Q: An arginine on a strand of the target, a thioesterase domain-containing protein, meets two loops of the starting nanobody.

The target sequence is: MRVAPYFIEEYVRWSDVDFAGIIFYGSYVRFFEIAETELFRACGLAYAQVFDRYDVFLPRKAVHSEFYSPARLDDRLRVATYVGRIGTTSLTLNFDVFRGTGQALTAAGWMVLVCVDRKQLRPRPLPAALIEALAPHTLSLEAARAQLGAALPAP

The nanobody starts as: QVQLVESGGGLVQPGGSLRLSCAASGFTSKIIEMAWFRQAPGKEREGVSWLIINVGSTTYVDSVKDRFTISRHNANNTVYLQMNMLKPEDTAIYYCAANVEADDDVDYLGDYYWGQGTQVTVSS

Modelled complex:
Amino acid sequence: MRVAPYFIEEYVRWSDVDFAGIIFYGSYVRFFEIAETELFRACGLAYAQVFDRYDVFLPRKAVHSEFYSPARLDDRLRVATYVGRIGTTSLTLNFDVFRGTGQALTAAGWMVLVCVDRKQLRPRPLPAALIEALAPHTLSLEAARAQLGAALPAP
Amino acid sequence: QVQLVESGGGLVQPGGSLRLSCAASGFTSKIIEMAWFRQAPGKEREGVSWLIINVGSTTYVDSVKDRFTISRHNANNTVYLQMNMLKPEDTAIYYCAANVEADDDVDYLGDYYWGQGTQVTVSS
Repeated sequence: MRVAPYFIEEYVRWSDVDFAGIIFYGSYVRFFEIAETELFRACGLAYAQVFDRYDVFLPRKAVHSEFYSPARLDDRLRVATYVGRIGTTSLTLNFDVFRGTGQALTAAGWMVLVCVDRKQLRPRPLPAALIEALAPHTLSLEAARAQLGAALPAP
Repeated sequence: QVQLVESGGGLVQPGGSLRLSCAASGFTSKIIEMAWFRQAPGKEREGVSWLIINVGSTTYVDSVKDRFTISRHNANNTVYLQMNMLKPEDTAIYYCAANVEADDDVDYLGDYYWGQGTQVTVSS
């Protein structure tokens, strides 16, 4: 089975930029949420189905982003998303962001989802079937970066 | 104190095979990923193969795909790299690396723990 990041494309919109025309850093969290949702959907895991099928919720524990170069109004962003870490009760989604057709990262980030029991809201182990469904897009950050040809800009 | 100890390196002729082992000990946190990296003389260290433990997902850099296989023994913290059809360009120091489940939910990128490396030399 070939594993790979899942891609979405988003244009930087008027509501995404500051007065200088550069993407506002908070906009990346919105792009990460979209990318996560579409990765889950591609795995047959639309959120309502996950909650109902496994009797769990997946609240966010942490979100992180780093910005390497600016994106501007009307830039096309390609967001690569993959499951980079799977713990007992949590998983980490990684997001690598590229502008246009280039391979230099313009931004990167991650989100931690914690699996909780739906009724008691206490951490519980990730369902094995959920982990299995995500497998096509589960690979380490280092492996994903190598496969993508991703390059961090020089400081 | 955590340790990753590589073994199985050596001198081999082109077309030959070697099996590297990496034994992990002293870890108090669950190991969730193990990987092999290599560094050839005068080059930067590069990733070779990655194993995500609880999924069983394996990934390879293109230059070793179909020649190298990463695997682990049942119920232990030992990972292997089976290297077949070795070429002179595979000559490098091979490093084992491990990543662990974070106790603190904030540190989810985690740095690799590294072994000391084992030399693999492929020459006529």

What holds that arginine?

A: Target R85 lies against binder I32 in CDR1 and hydrogen bonds to CDR3, through N99 and the backbones of V100 and Y108. Numbering is sequential along each chain, not by an antibody scheme. Every structure and binding effect here comes from computation rather than experiment.

Q: Call the best design so far the reference. What does binder mutation L109E do?

A: L109, in CDR3, only brushes target R85, N94 and L141. Predicted binding is about unchanged, so the reference stays. The glutamate touches and hydrogen bonds to target W110, but binder Y108 loses contact with target T92, perhaps cancelling the gain.

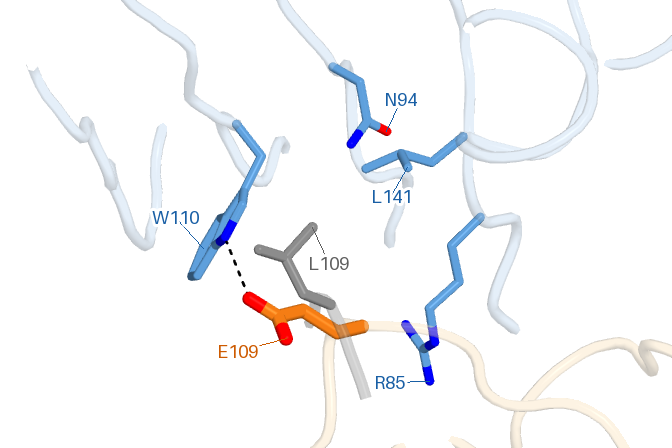
L109E, with the old side chain gray, the new one orange, and target R85, N94, W110 and L141 blue. Throughout, dashed lines are the polar contacts of just the one model drawn; some don't hold up in repeat predictions, and the text doesn't count them.

Q: What about T59D, in CDR2?

A: T59 rests on target A143, in a helix. The mutation is predicted to impair binding severely and is dropped. No reliable pose emerges, but a charged carboxylate may suit this nonpolar contact poorly.

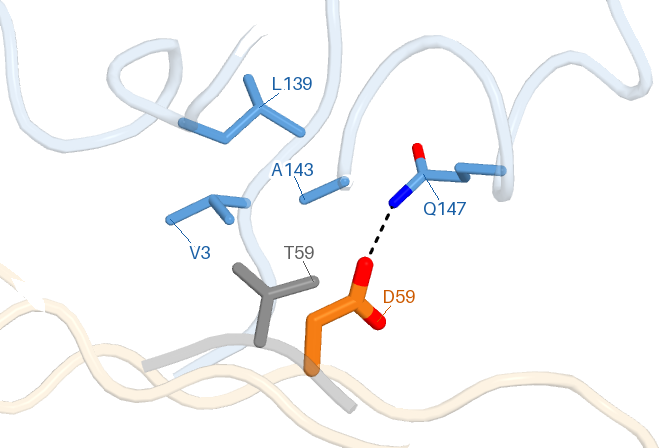
T59D with target V3, L139, A143 and Q147.

Q: And D105W, in CDR3?

A: D105 grazes target K61. The modelled interface deteriorates, so aspartate stays. The tryptophan's placement is uncertain; its bulk, or the loss of a negative charge near the lysine, could be responsible.

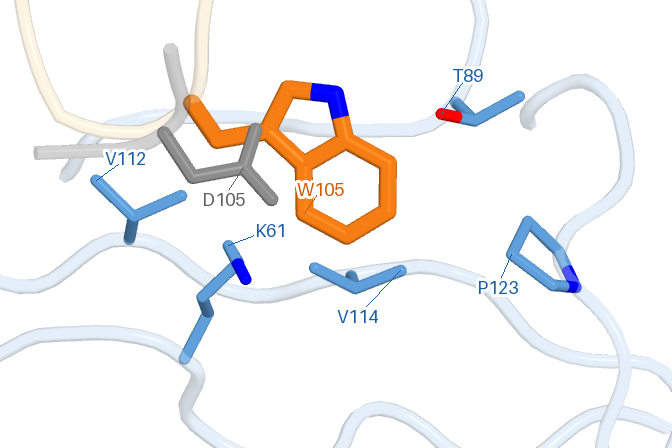
D105W with target K61, T89, V112, V114 and P123.

Q: How does V55S fare?

A: V55, in CDR2, sits against target I131 and A135 on a helix. Serine is predicted to diminish binding sharply and is not kept. There is no trustworthy pose to inspect, though a hydroxyl may be unwelcome on this hydrophobic patch.

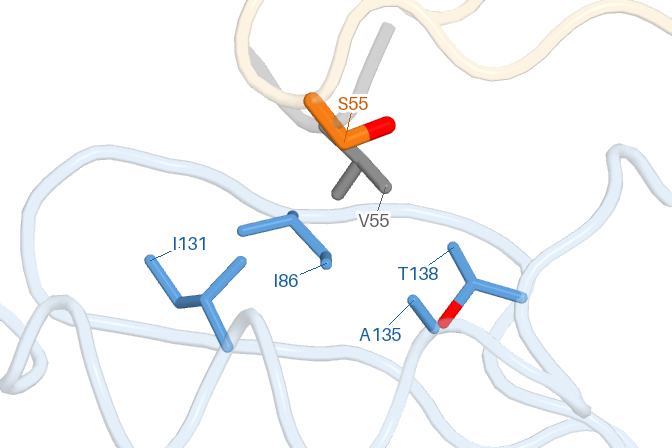
V55S, laid onto the earlier design's pose, with target I86, I131, A135 and T138.

Q: What happens with Y108L?

A: Besides its backbone bond to target R85, Y108 covers target T92 and W110. The modelled interface deteriorates badly, and tyrosine remains. Leucine's contacts cannot be assigned confidently, but it probably cannot replace a broad aromatic ring against the tryptophan.

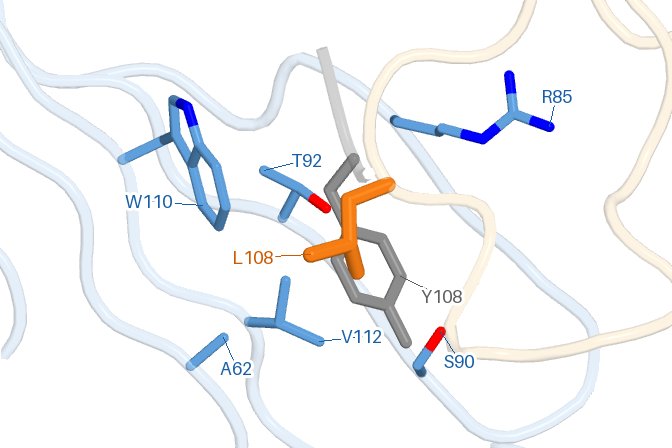
Y108L with target residues including R85, T92, W110 and V112.

Q: And W50R, in CDR2?

A: W50 lies across target E142 and A143. This variant is predicted to impair binding greatly and is discarded. Its pose is unresolved. Arginine could in principle pair with the glutamate, but the helix seems to prefer tryptophan's large, flat face.

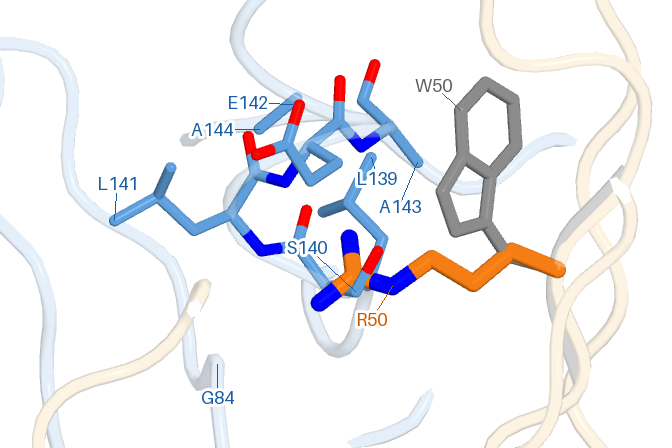
W50R, laid onto the earlier design's pose, with target residues including S140, E142 and A143.

Q: What does G110P do?

A: G110, in CDR3, has only marginal contact with target R85. Proline is predicted to improve binding, and the variant becomes the reference. Its contact with R85 is just as faint, which does not explain the gain. Proline restricts the backbone and may steady the loop in a suitable shape.

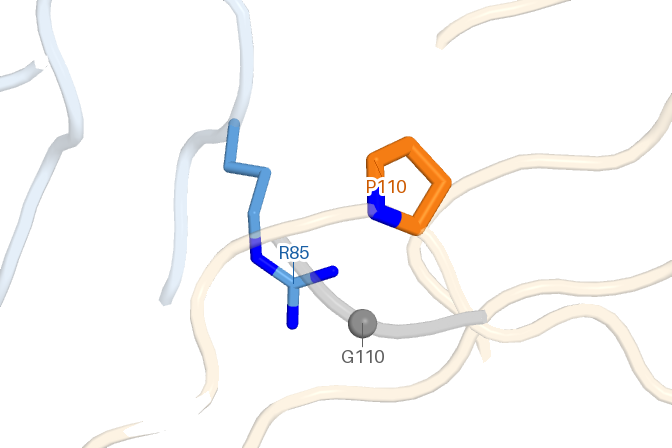
G110P beside target R85.

Q: With that proline in place, what about Y108I?

A: In this reference, Y108 leans on target W110 and V112. The mutation is predicted to diminish binding, so it is left out. Isoleucine keeps the W110 contact but loses V112. As with leucine, an aliphatic side chain apparently covers this strand less well than the ring.

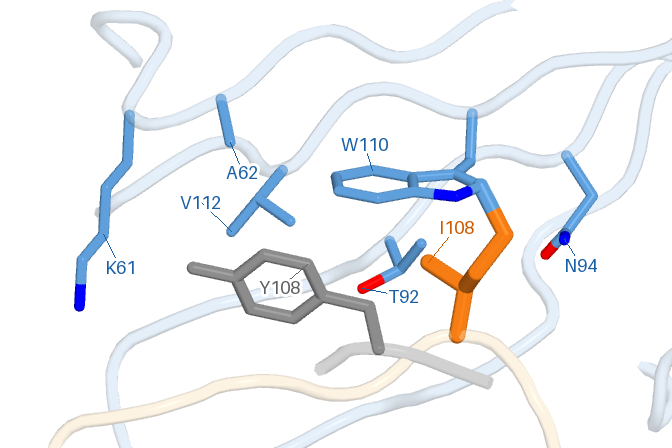
Y108I with target residues including K61, W110 and V112.

Q: How about S57T, in CDR2?

A: S57 hydrogen bonds to the backbone of target T138. The modelled interface improves, and S57T joins G110P in the reference. Threonine preserves that bond while reaching target V3 and A135. Binder V55 also gains contact with target T138, and binder T59 with target V3 and L139. The added methyl likely tightens the local packing without sacrificing the hydroxyl.

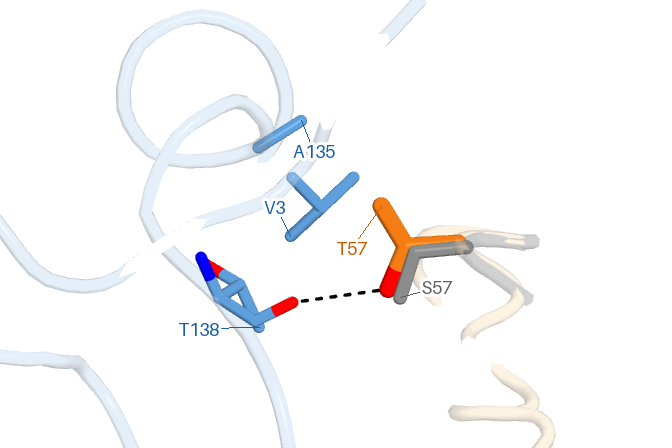
S57T with target V3, A135 and T138.

Q: And D107H, in CDR3?

A: D107 hardly reaches target R85. Predicted binding holds about level, and the reference stands. Histidine is equally peripheral. Binder I32 gains contact with target R85, and binder D105 a salt bridge to target K61, without evident net benefit.

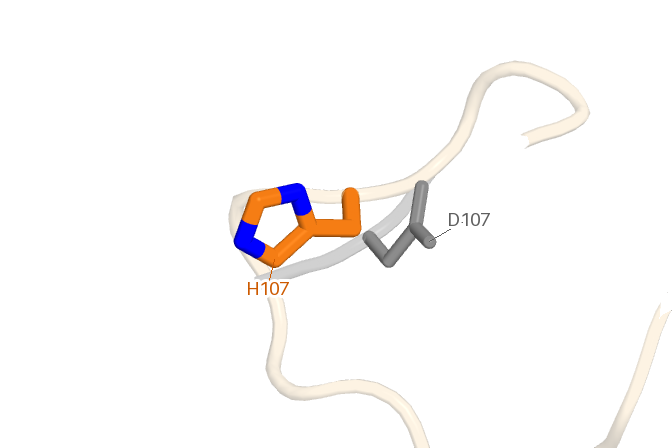
D107H, with no target residue close enough to draw.

Q: What comes of N54A?

A: N54, in CDR2, now simply rests against target I86, without its starting hydrogen bond. Alanine is predicted to boost binding and is carried forward. It retains that contact, while binder K30 gains a hydrogen bond to target T88 and binder I32 settles against target R85. Removing an amide with no polar partner on the target may allow a closer fit.

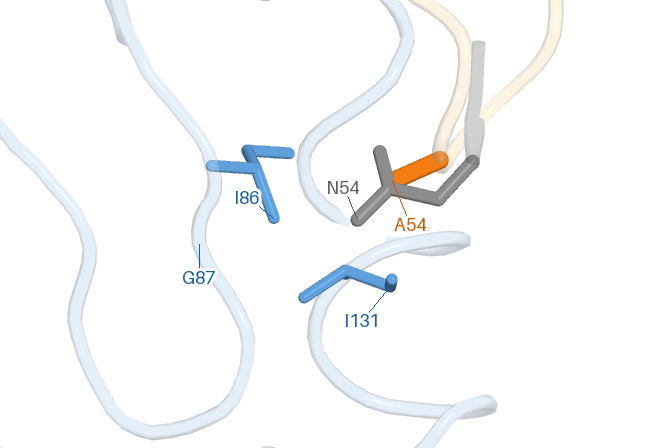
N54A with target I86, G87 and I131.

Q: Next door, what does V55G do?

A: V55 now touches target I86, I131 and T138. The modelled interface is about as good as before, and valine is retained. Glycine only skims I131, and binder T57 loses target V3. Serine's earlier penalty may therefore reflect polarity more than lost bulk, although that variant had a different reference.

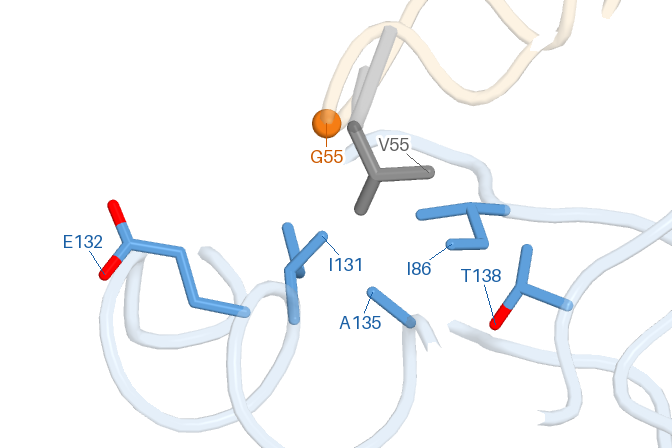
V55G with target I86, I131, E132, A135 and T138.

Q: What about I52F?

A: I52, in CDR2, nestles against the target loop at T138, L139 and S140. The modelled interface deteriorates steeply, so isoleucine stays. Phenylalanine additionally reaches target G84 and R85, but binder W50 loses target S140, binder V55 loses target I86, and binder T57 loses its bond to the target backbone. The larger ring probably wedges its neighbours away.

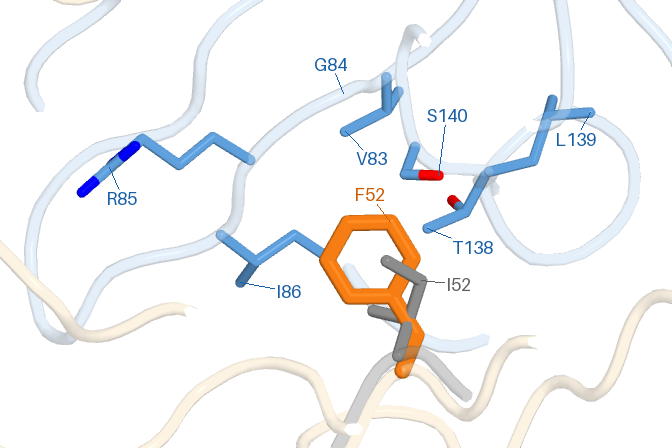
I52F with target residues including G84, R85, T138, L139 and S140.

Q: And V106L, in CDR3?

A: V106 has no persistent contact with the target. Predicted binding scarcely moves, and the mutation is not adopted. Leucine finds no lasting partner either, which likely explains the indifference.

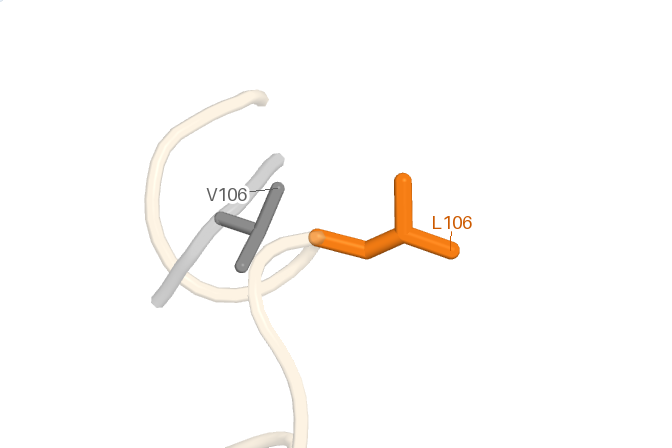
V106L, with the old binder laid onto the new pose and no target residue near enough to draw.

Q: How does Y112K fare?

A: Y112, in CDR3, lies against target E142. The modelled interface comes out roughly even, leaving the reference as it is. Lysine forms a salt bridge with E142, and binder Y108 touches and hydrogen bonds to target K61. However, binder E33 ends up near the like-charged E142, and hydrogen bonds disappear from binder K30 to target T88 and from binder N99 and V100 to target R85. These changes plausibly offset one another.

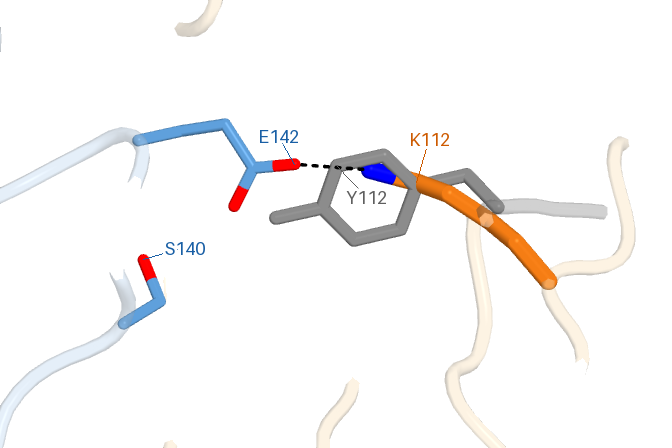
Y112K with target S140 and E142.

Q: Which design is best overall?

A: The one carrying N54A, S57T and G110P, which together are predicted to improve binding greatly over the start, with a confidently modelled interface.

Its sequence is: QVQLVESGGGLVQPGGSLRLSCAASGFTSKIIEMAWFRQAPGKEREGVSWLIIAVGTTTYVDSVKDRFTISRHNANNTVYLQMNMLKPEDTAIYYCAANVEADDDVDYLPDYYWGQGTQVTVSS

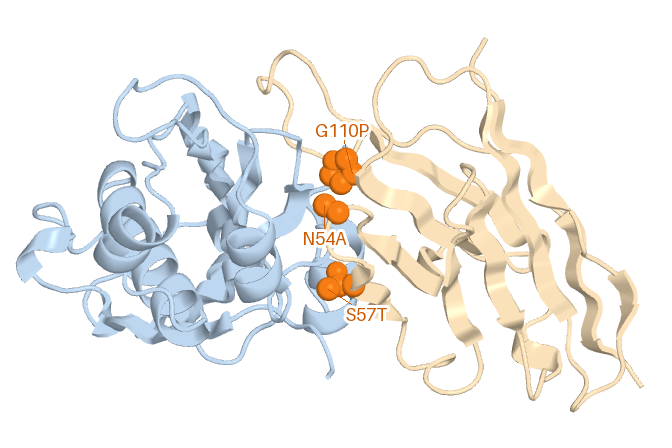
The final complex, with the target pale blue, the binder pale orange, and side chains that differ from the start as orange spheres.

Q: So what does this target want from a binder?

A: The predictions favor aromatic faces at two binder positions: W50 against target S140, E142 and A143, and Y108 against target H64, W110 and V112. They also favor compact CDR2 side chains: I52 on target T138 to S140, A54 on target I86, T59 on target V3, L139 and A143, and T57, which combines packing with a bond to the target backbone. In CDR3, proline is preferred to glycine at 110, where it touches target L141 in the final model.

Hydrogen bonds from binder N99 and V100 to target R85, and from binder K30 and E101 to target T88, complete the interface, though no variant mutates those residues.

On the binder, the predictions argue against arginine at 50, extra bulk at 52, a hydroxyl at 55, negative charge at 59, tryptophan at 105 and aliphatic replacements at 108. They favor small changes that preserve neighbouring contacts over new bonds gained at those contacts' expense.